# A minibinder on the helical face of a nucleotide hydrolase

The surface covered by this 67-residue binder, on 2'-deoxynucleoside 5'-phosphate N-hydrolase 1, consisted mainly of a glycine-bearing helix, a shorter helix beside it, and the loops leading into them. All structures and binding effects described here were computational predictions, not experimental measurements.

Target sequence: MKIYVCHSSGFDFRKELYEPIRNSFLNTKHEFIFPHEKSNEVFNSKEVIPTCDLVIAEISYPSTGLGIELGWANKDKKRIVLIYRKGSKVSRSLRIVSNDFTEYSNEKDLIKKLESALK

Starting binder: GSEDFSEEDILDAMEEDGYEEAEKKYPNSPAFQKVKEAFEKLKKEAEENGDVDEFMLFFIAFGLAVN

The two are predicted to dock like this:
């Protein structure tokens, strides 16, 4: 699948999200689109999201950009997998874009949970 | 037509001042009315679940309403 990954800039997303996925077998099975892998420049997610099969949204840290991208994905009727770190304050109001709430506790568990969610 | 406000102007006001202040600033903007309609619909749906995160719902509504 072609998978867009959106998230807040409020955490070390390269270390905590991008690298674990890139170093996993999931990277051999799917094409992951990471908006800020090589640059902090504005990413044209509005035009990229429609081309993807699925959106993964890391929702542990709310942000304006994350909300907008969820709205775009929902408008395009994309399947959205909401992932969050154990202990984060996550609002169930995000059910309006997806019923798929997947909790993870660490990087190894993140990969296990994504493996199951992406089947 | 009526007001010459860009979608970016609306977004900047929502980010800086919040929904209520953006509403006061652009009450007749067709772009803002689309966002308002989407937000109120989302808020109504979220209230049925007993939990409303207005911050995230604002910006989800922007993404839904603005192409």

The binder's fourth helix lay against the target's Pro62 to Lys75 stretch, while the loop before it met the target's Ser91, Arg92 and Ser93. Each mutant was made from the best design so far, called the reference, and compared with it.

## The fourth helix and its approach loop

Scoring Glu15Gln, Asp53Tyr, Ile60Lys and Gly63Phe together suggested far poorer binding. No reliable pose emerged. Originally, Glu15 had hydrogen-bonded to target Thr64, Asp53 had met target Ser91 and Ser93, and Ile60 had packed on target Gly67, Ile96 and Val97. Placing a charge on that nonpolar patch was plausibly costly, but the four effects could not be separated.

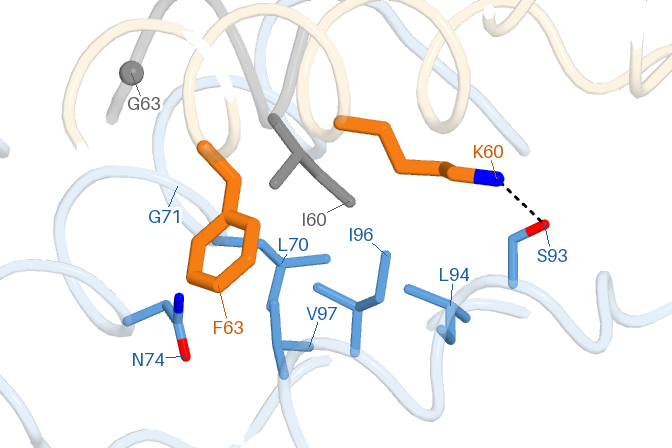
Ile60Lys and Gly63Phe near target Leu70, Gly71, Ile96 and Val97, with old side chains gray, new ones orange and target residues blue. These views use one predicted model apiece and draw its polar contacts as dashes; the discussion ignores those that don't recur across predictions.

Applied to the starting binder, Leu64Gln was predicted to be about neutral. Leucine had packed on target Gly71, Asn74 and Lys75. Glutamine kept the Gly71 contact and hydrogen-bonded to Asn74, with a backbone bond to Lys75, while binder Ile60 gained target Gly71. Polar bonds apparently compensated for lost packing, and the reference stayed.

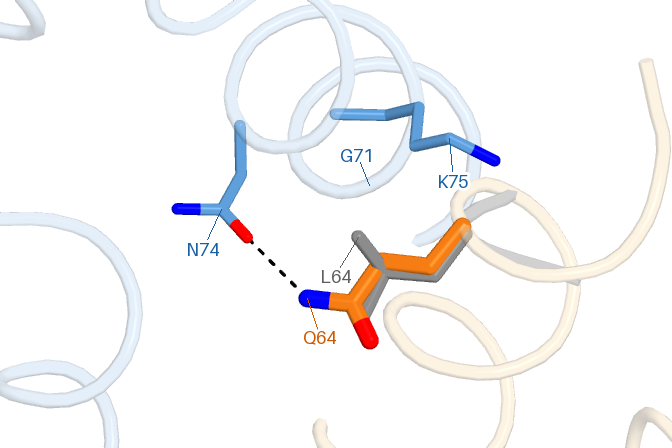
Leu64Gln beside target Gly71, Asn74 and Lys75.

Swapped into the reference, Gly63Ile severely impaired predicted binding. The mutant could not be placed with confidence. Glycine had only grazed target Ile68, Gly71, Trp72 and Lys75, probably because the helices passed too closely there to admit a branched side chain.

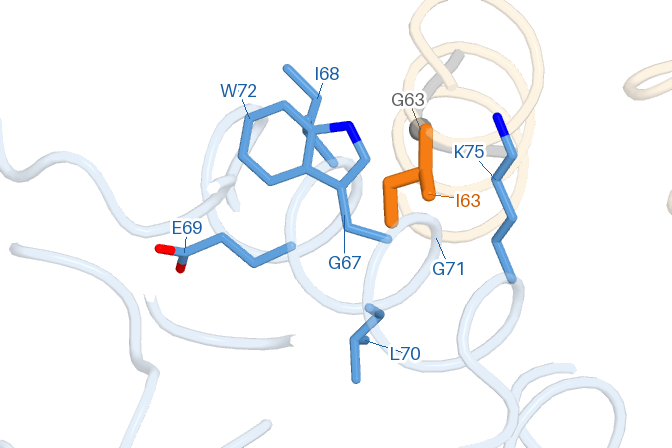
Gly63Ile, laid onto the reference pose, with target Ile68, Gly71, Trp72 and Lys75.

Ile60Asp amounted to a large downgrade in modelled binding. With no dependable pose, its contacts were unknown. Isoleucine had bridged both target helices, from Gly67 to Ile96 and Val97, and a carboxylate there would presumably shed water without finding a charged partner.

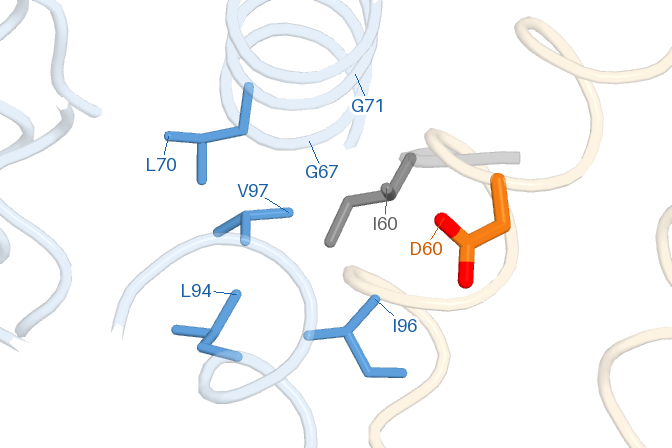
Ile60Asp among target Gly67, Leu70, Ile96 and Val97.

Modelling Asn49Gln, Asp51Phe and Leu57Tyr together suggested much weaker binding. The complex was left unresolved. Asn49 had only brushed target Arg95, but Asp51 had hydrogen-bonded to target Ser91 and the Arg92 backbone, which a phenyl ring cannot do. Tyrosine might also have crowded target Ile96, where Leu57 had rested.

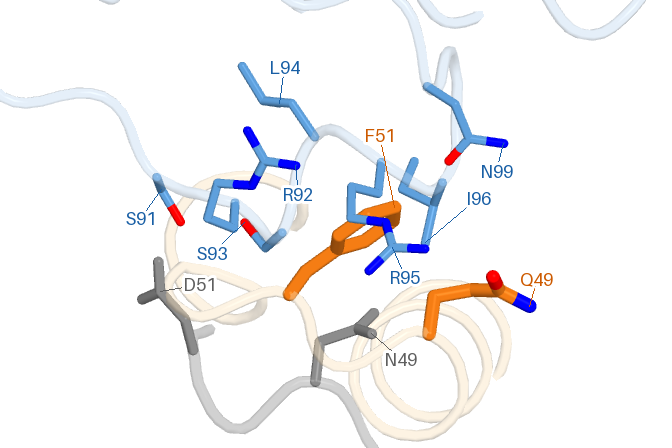
Asp51Phe and Asn49Gln, laid onto the reference pose, near target Ser91, Arg92 and Arg95.

Ile60Gln was predicted to be strongly detrimental. Again no trustworthy pose replaced the isoleucine's packing on target Gly67, Ile96 and Val97. Since a neutral amide fared badly too, the patch seemed to need a hydrocarbon side chain, and not merely an uncharged one.

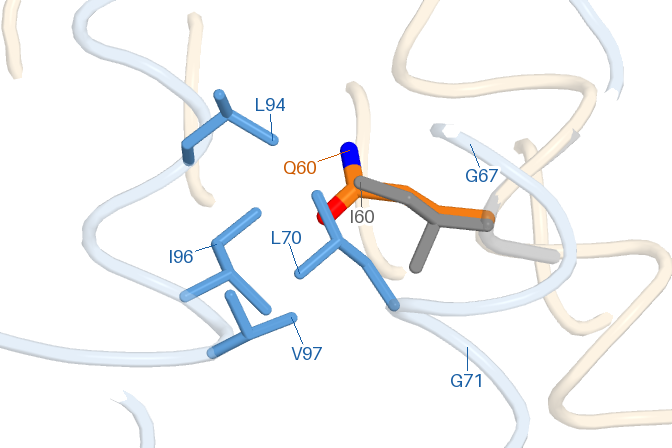
Ile60Gln facing target Gly67, Leu70, Ile96 and Val97.

Introduced into the reference, Phe59Leu left computed binding essentially unaltered. Leucine still covered target Thr64 and Gly67 but lost Ile68. Binder Phe55 let go of target Pro62 and Thr64, while binder Ile60 gained target Gly71. An aromatic ring therefore appeared dispensable, although the reference kept it.

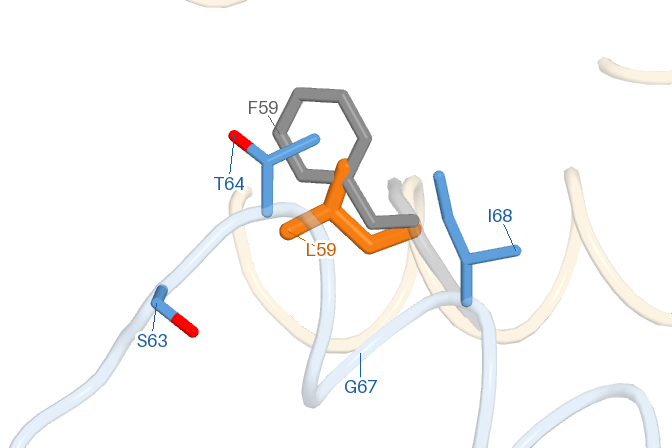
Phe59Leu over target Thr64, Gly67 and Ile68.

Asp53Arg represented a steep downgrade in predicted binding. It yielded no credible pose. Aspartate had packed on target Ser91 and bonded through its backbone to Ser93. A long cationic side chain may have disturbed that loop geometry, or been repelled by the target's nearby Lys89.

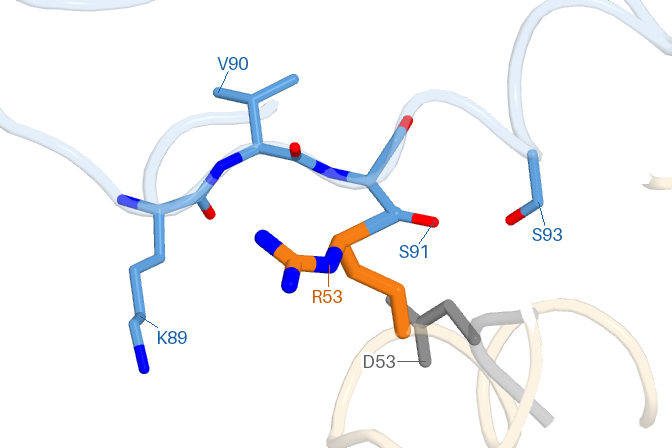
Asp53Arg near target Lys89, Val90, Ser91 and Ser93.

## The flanking helices

Scoring Leu11Ile suggested better binding, and this mutant became the reference. In the binder's first helix, leucine had packed on target Ile68, whereas isoleucine only skimmed Thr64 and Ile68. The contacts did not explain the gain.

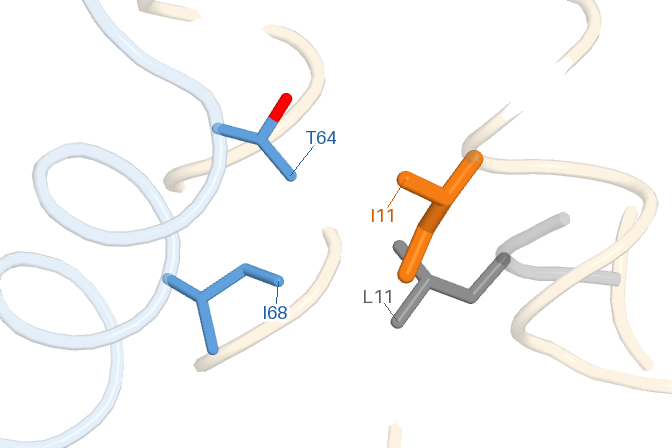
Leu11Ile beside target Thr64 and Ile68.

Applied together, Val35Ile, Leu42Asn and Glu45Leu were predicted to be beneficial, and all were carried forward. In this third helix, position 35 had no steady target contact either way, Asn42 retained the packing on target Ile96, and Leu45 gave it up. Binder Met56 gained target Gly67, while binder Glu15 lost its packing on target Thr64. Removing a charge beside Ile96 may have helped, but no mutation was tested alone.

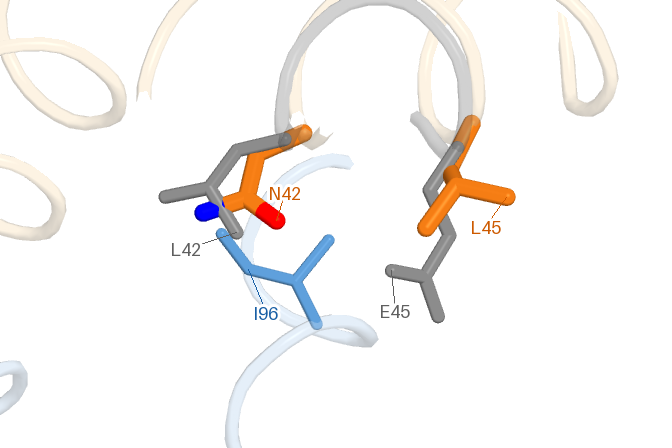
Leu42Asn and Glu45Leu with target Ile96.

## The fourth helix and the chain ends

Swapped into the new reference, Leu57Ile, Phe59His and Asn67Gly sharply impaired modelled binding. Ile57 still met target Ser93 and Ile96, but His59 lost target Ile68. Gly67, at the binder's end, traded a hydrogen bond to target Lys75 for backbone bonds to Lys46 and Trp72. Binder Met56 also lost its packing on the target's Gly67, and binder Ile60 its backbone bond there. Leucine at 59 had lost Ile68 harmlessly, so histidine's polarity or the companion mutations were likelier causes.

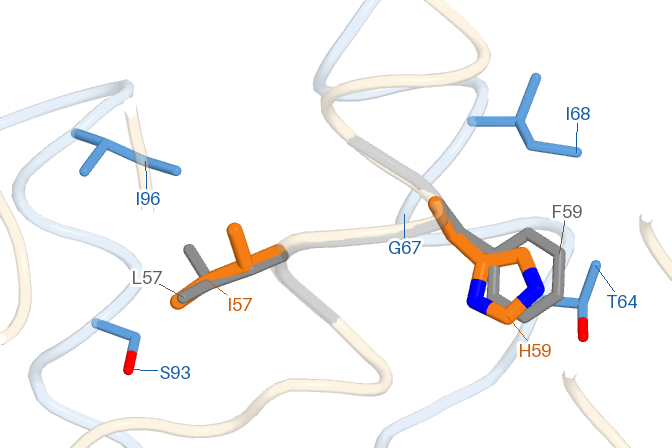
Phe59His and Leu57Ile against target Thr64, Gly67, Ile68, Ser93 and Ile96.

Asp4Glu, Asn49Leu and Leu64Gln amounted to a neutral set for predicted binding and were not kept. Position 4 stayed clear of the target, Leu49 gained packing on target Arg95, and Gln64 kept target Gly71 while exchanging its other packing for a hydrogen bond to Asn74. These peripheral contacts evidently brought no net advantage.

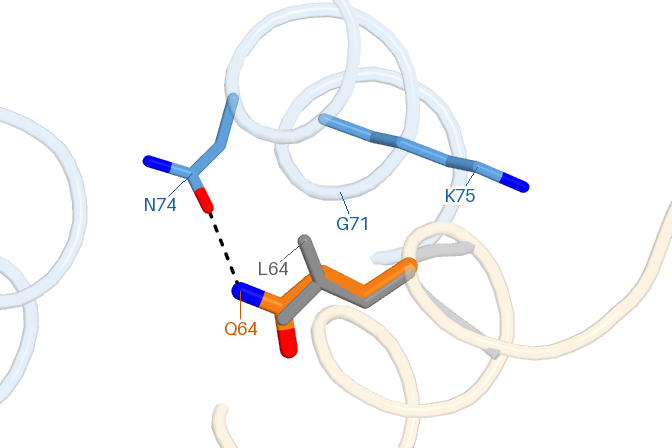
Leu64Gln with target Gly71, Asn74 and Lys75.

Scoring Leu64Gln alone on this reference suggested roughly unchanged binding, so leucine remained. Glutamine again replaced packing on target Asn74 and Lys75 with hydrogen bonds, and binder Ile60 reached target Gly71, but binder Asn67 lost its bond to Lys75. This polar rim seemed to accept either chemistry.

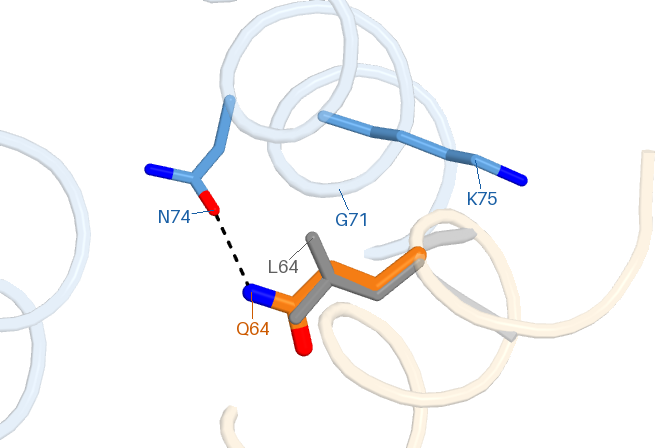
Leu64Gln next to target Gly71, Asn74 and Lys75.

## Across the interface

Applied together, Glu15Phe, Asp51Ile and Ile60Ala were predicted to be highly detrimental. No convincing pose was found. The mutations removed the carboxylates that had bonded to target Thr64 and to target Ser91 and Arg92, and shortened the side chain lying on target Leu70, Ile96 and Val97. Any of these losses could have mattered.

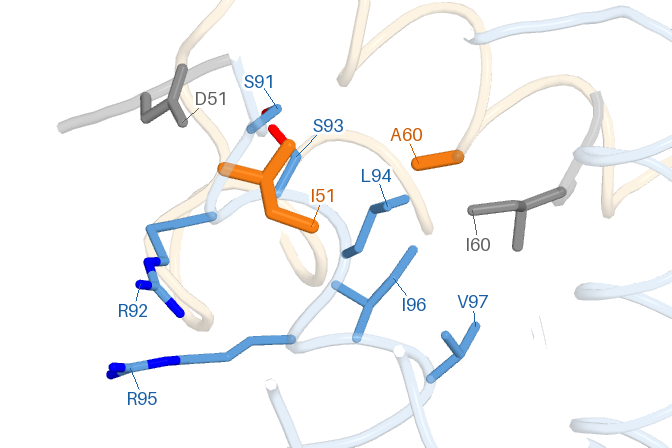
Ile60Ala and Asp51Ile, laid onto the reference pose, near target Ser91, Arg92, Ile96 and Val97.

Swapped into the reference, Asp9Ala, Lys43Arg, Leu64Gln and Val66Leu boosted predicted binding and were all retained. Positions 9 and 43 made no steady target contact, and the light touch of position 66 moved from target Trp72 to Lys46. Gln64 hydrogen-bonded to target Asn74, while binder Asn67 lost its bond to target Lys75. Leu64Gln alone had been neutral, so the gain probably involved the other mutations, though the contacts did not show how.

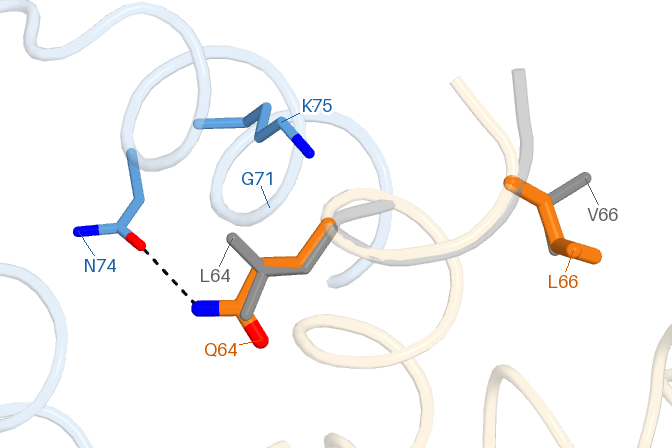
Leu64Gln and Val66Leu, shown with target Gly71, Asn74 and Lys75.

Asn42Leu, Ala46Asn, Asp51Met and Asp53Gln constituted a major downgrade in computed binding. Positions 42 and 46 kept their packing on target Ile96 and Ser93, respectively. Met51, however, merely grazed target Ser91 and Ser93, forfeiting the aspartate's hydrogen bonds, and Gln53 lost the backbone bond to Ser93. Binder Ile60 also slipped off target Leu70. The dismantled loop network was the likeliest cause, although none of these mutations was isolated.

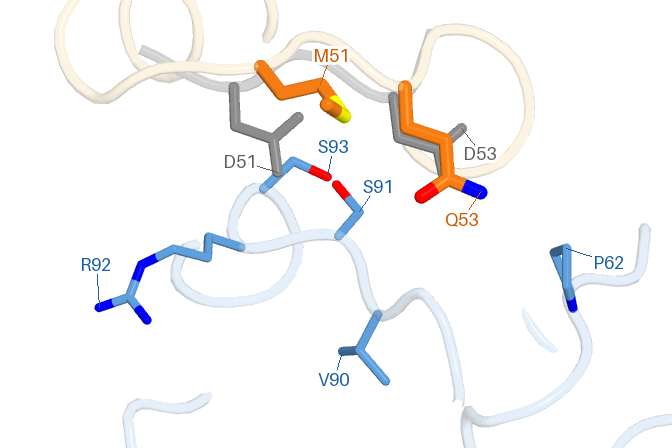
Asp51Met and Asp53Gln beside target Ser91, Arg92 and Ser93.

## The assembled interface

The best design carried Asp9Ala, Leu11Ile, Val35Ile, Leu42Asn, Lys43Arg, Glu45Leu, Leu64Gln and Val66Leu. It was predicted to bind far better than the starting binder, with a confidently modelled interface.

Final binder: GSEDFSEEAIIDAMEEDGYEEAEKKYPNSPAFQKIKEAFEKNRKLAEENGDVDEFMLFFIAFGQALN

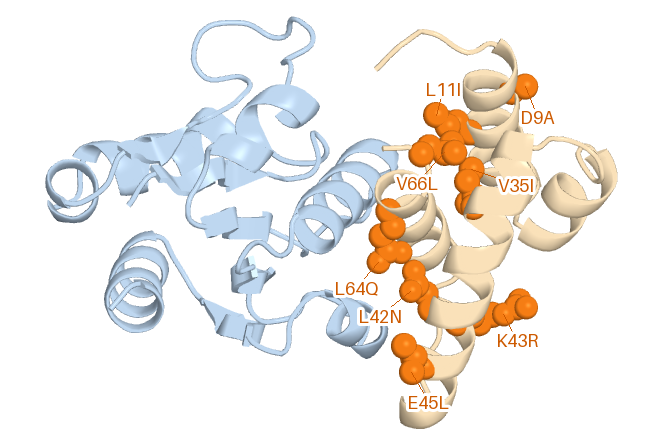
The final complex, with the target pale blue, the binder pale orange and side chains that differ from the start as orange spheres.

The predictions favored a nonpolar fourth helix on the binder. Ile60 lay on target Gly67, Leu70, Ile96 and Val97, supported by binder Phe55, Met56, Leu57, Phe59 and Phe62. Position 59 also accepted leucine, and position 64, facing target Asn74, took leucine or glutamine. Around this core, the favored design kept binder Asp51 and Asp53 against target Ser91 to Ser93, and binder Glu15 bonded to target Thr64, although positions 15 and 51 were changed only in combinations.

The predictions disfavored polar or charged side chains at binder position 60, bulk in place of binder Gly63, and arginine at 53, along with every combination that replaced Asp51. The gains came with mutations at the margins or away from the target, while the central side chains stayed intact.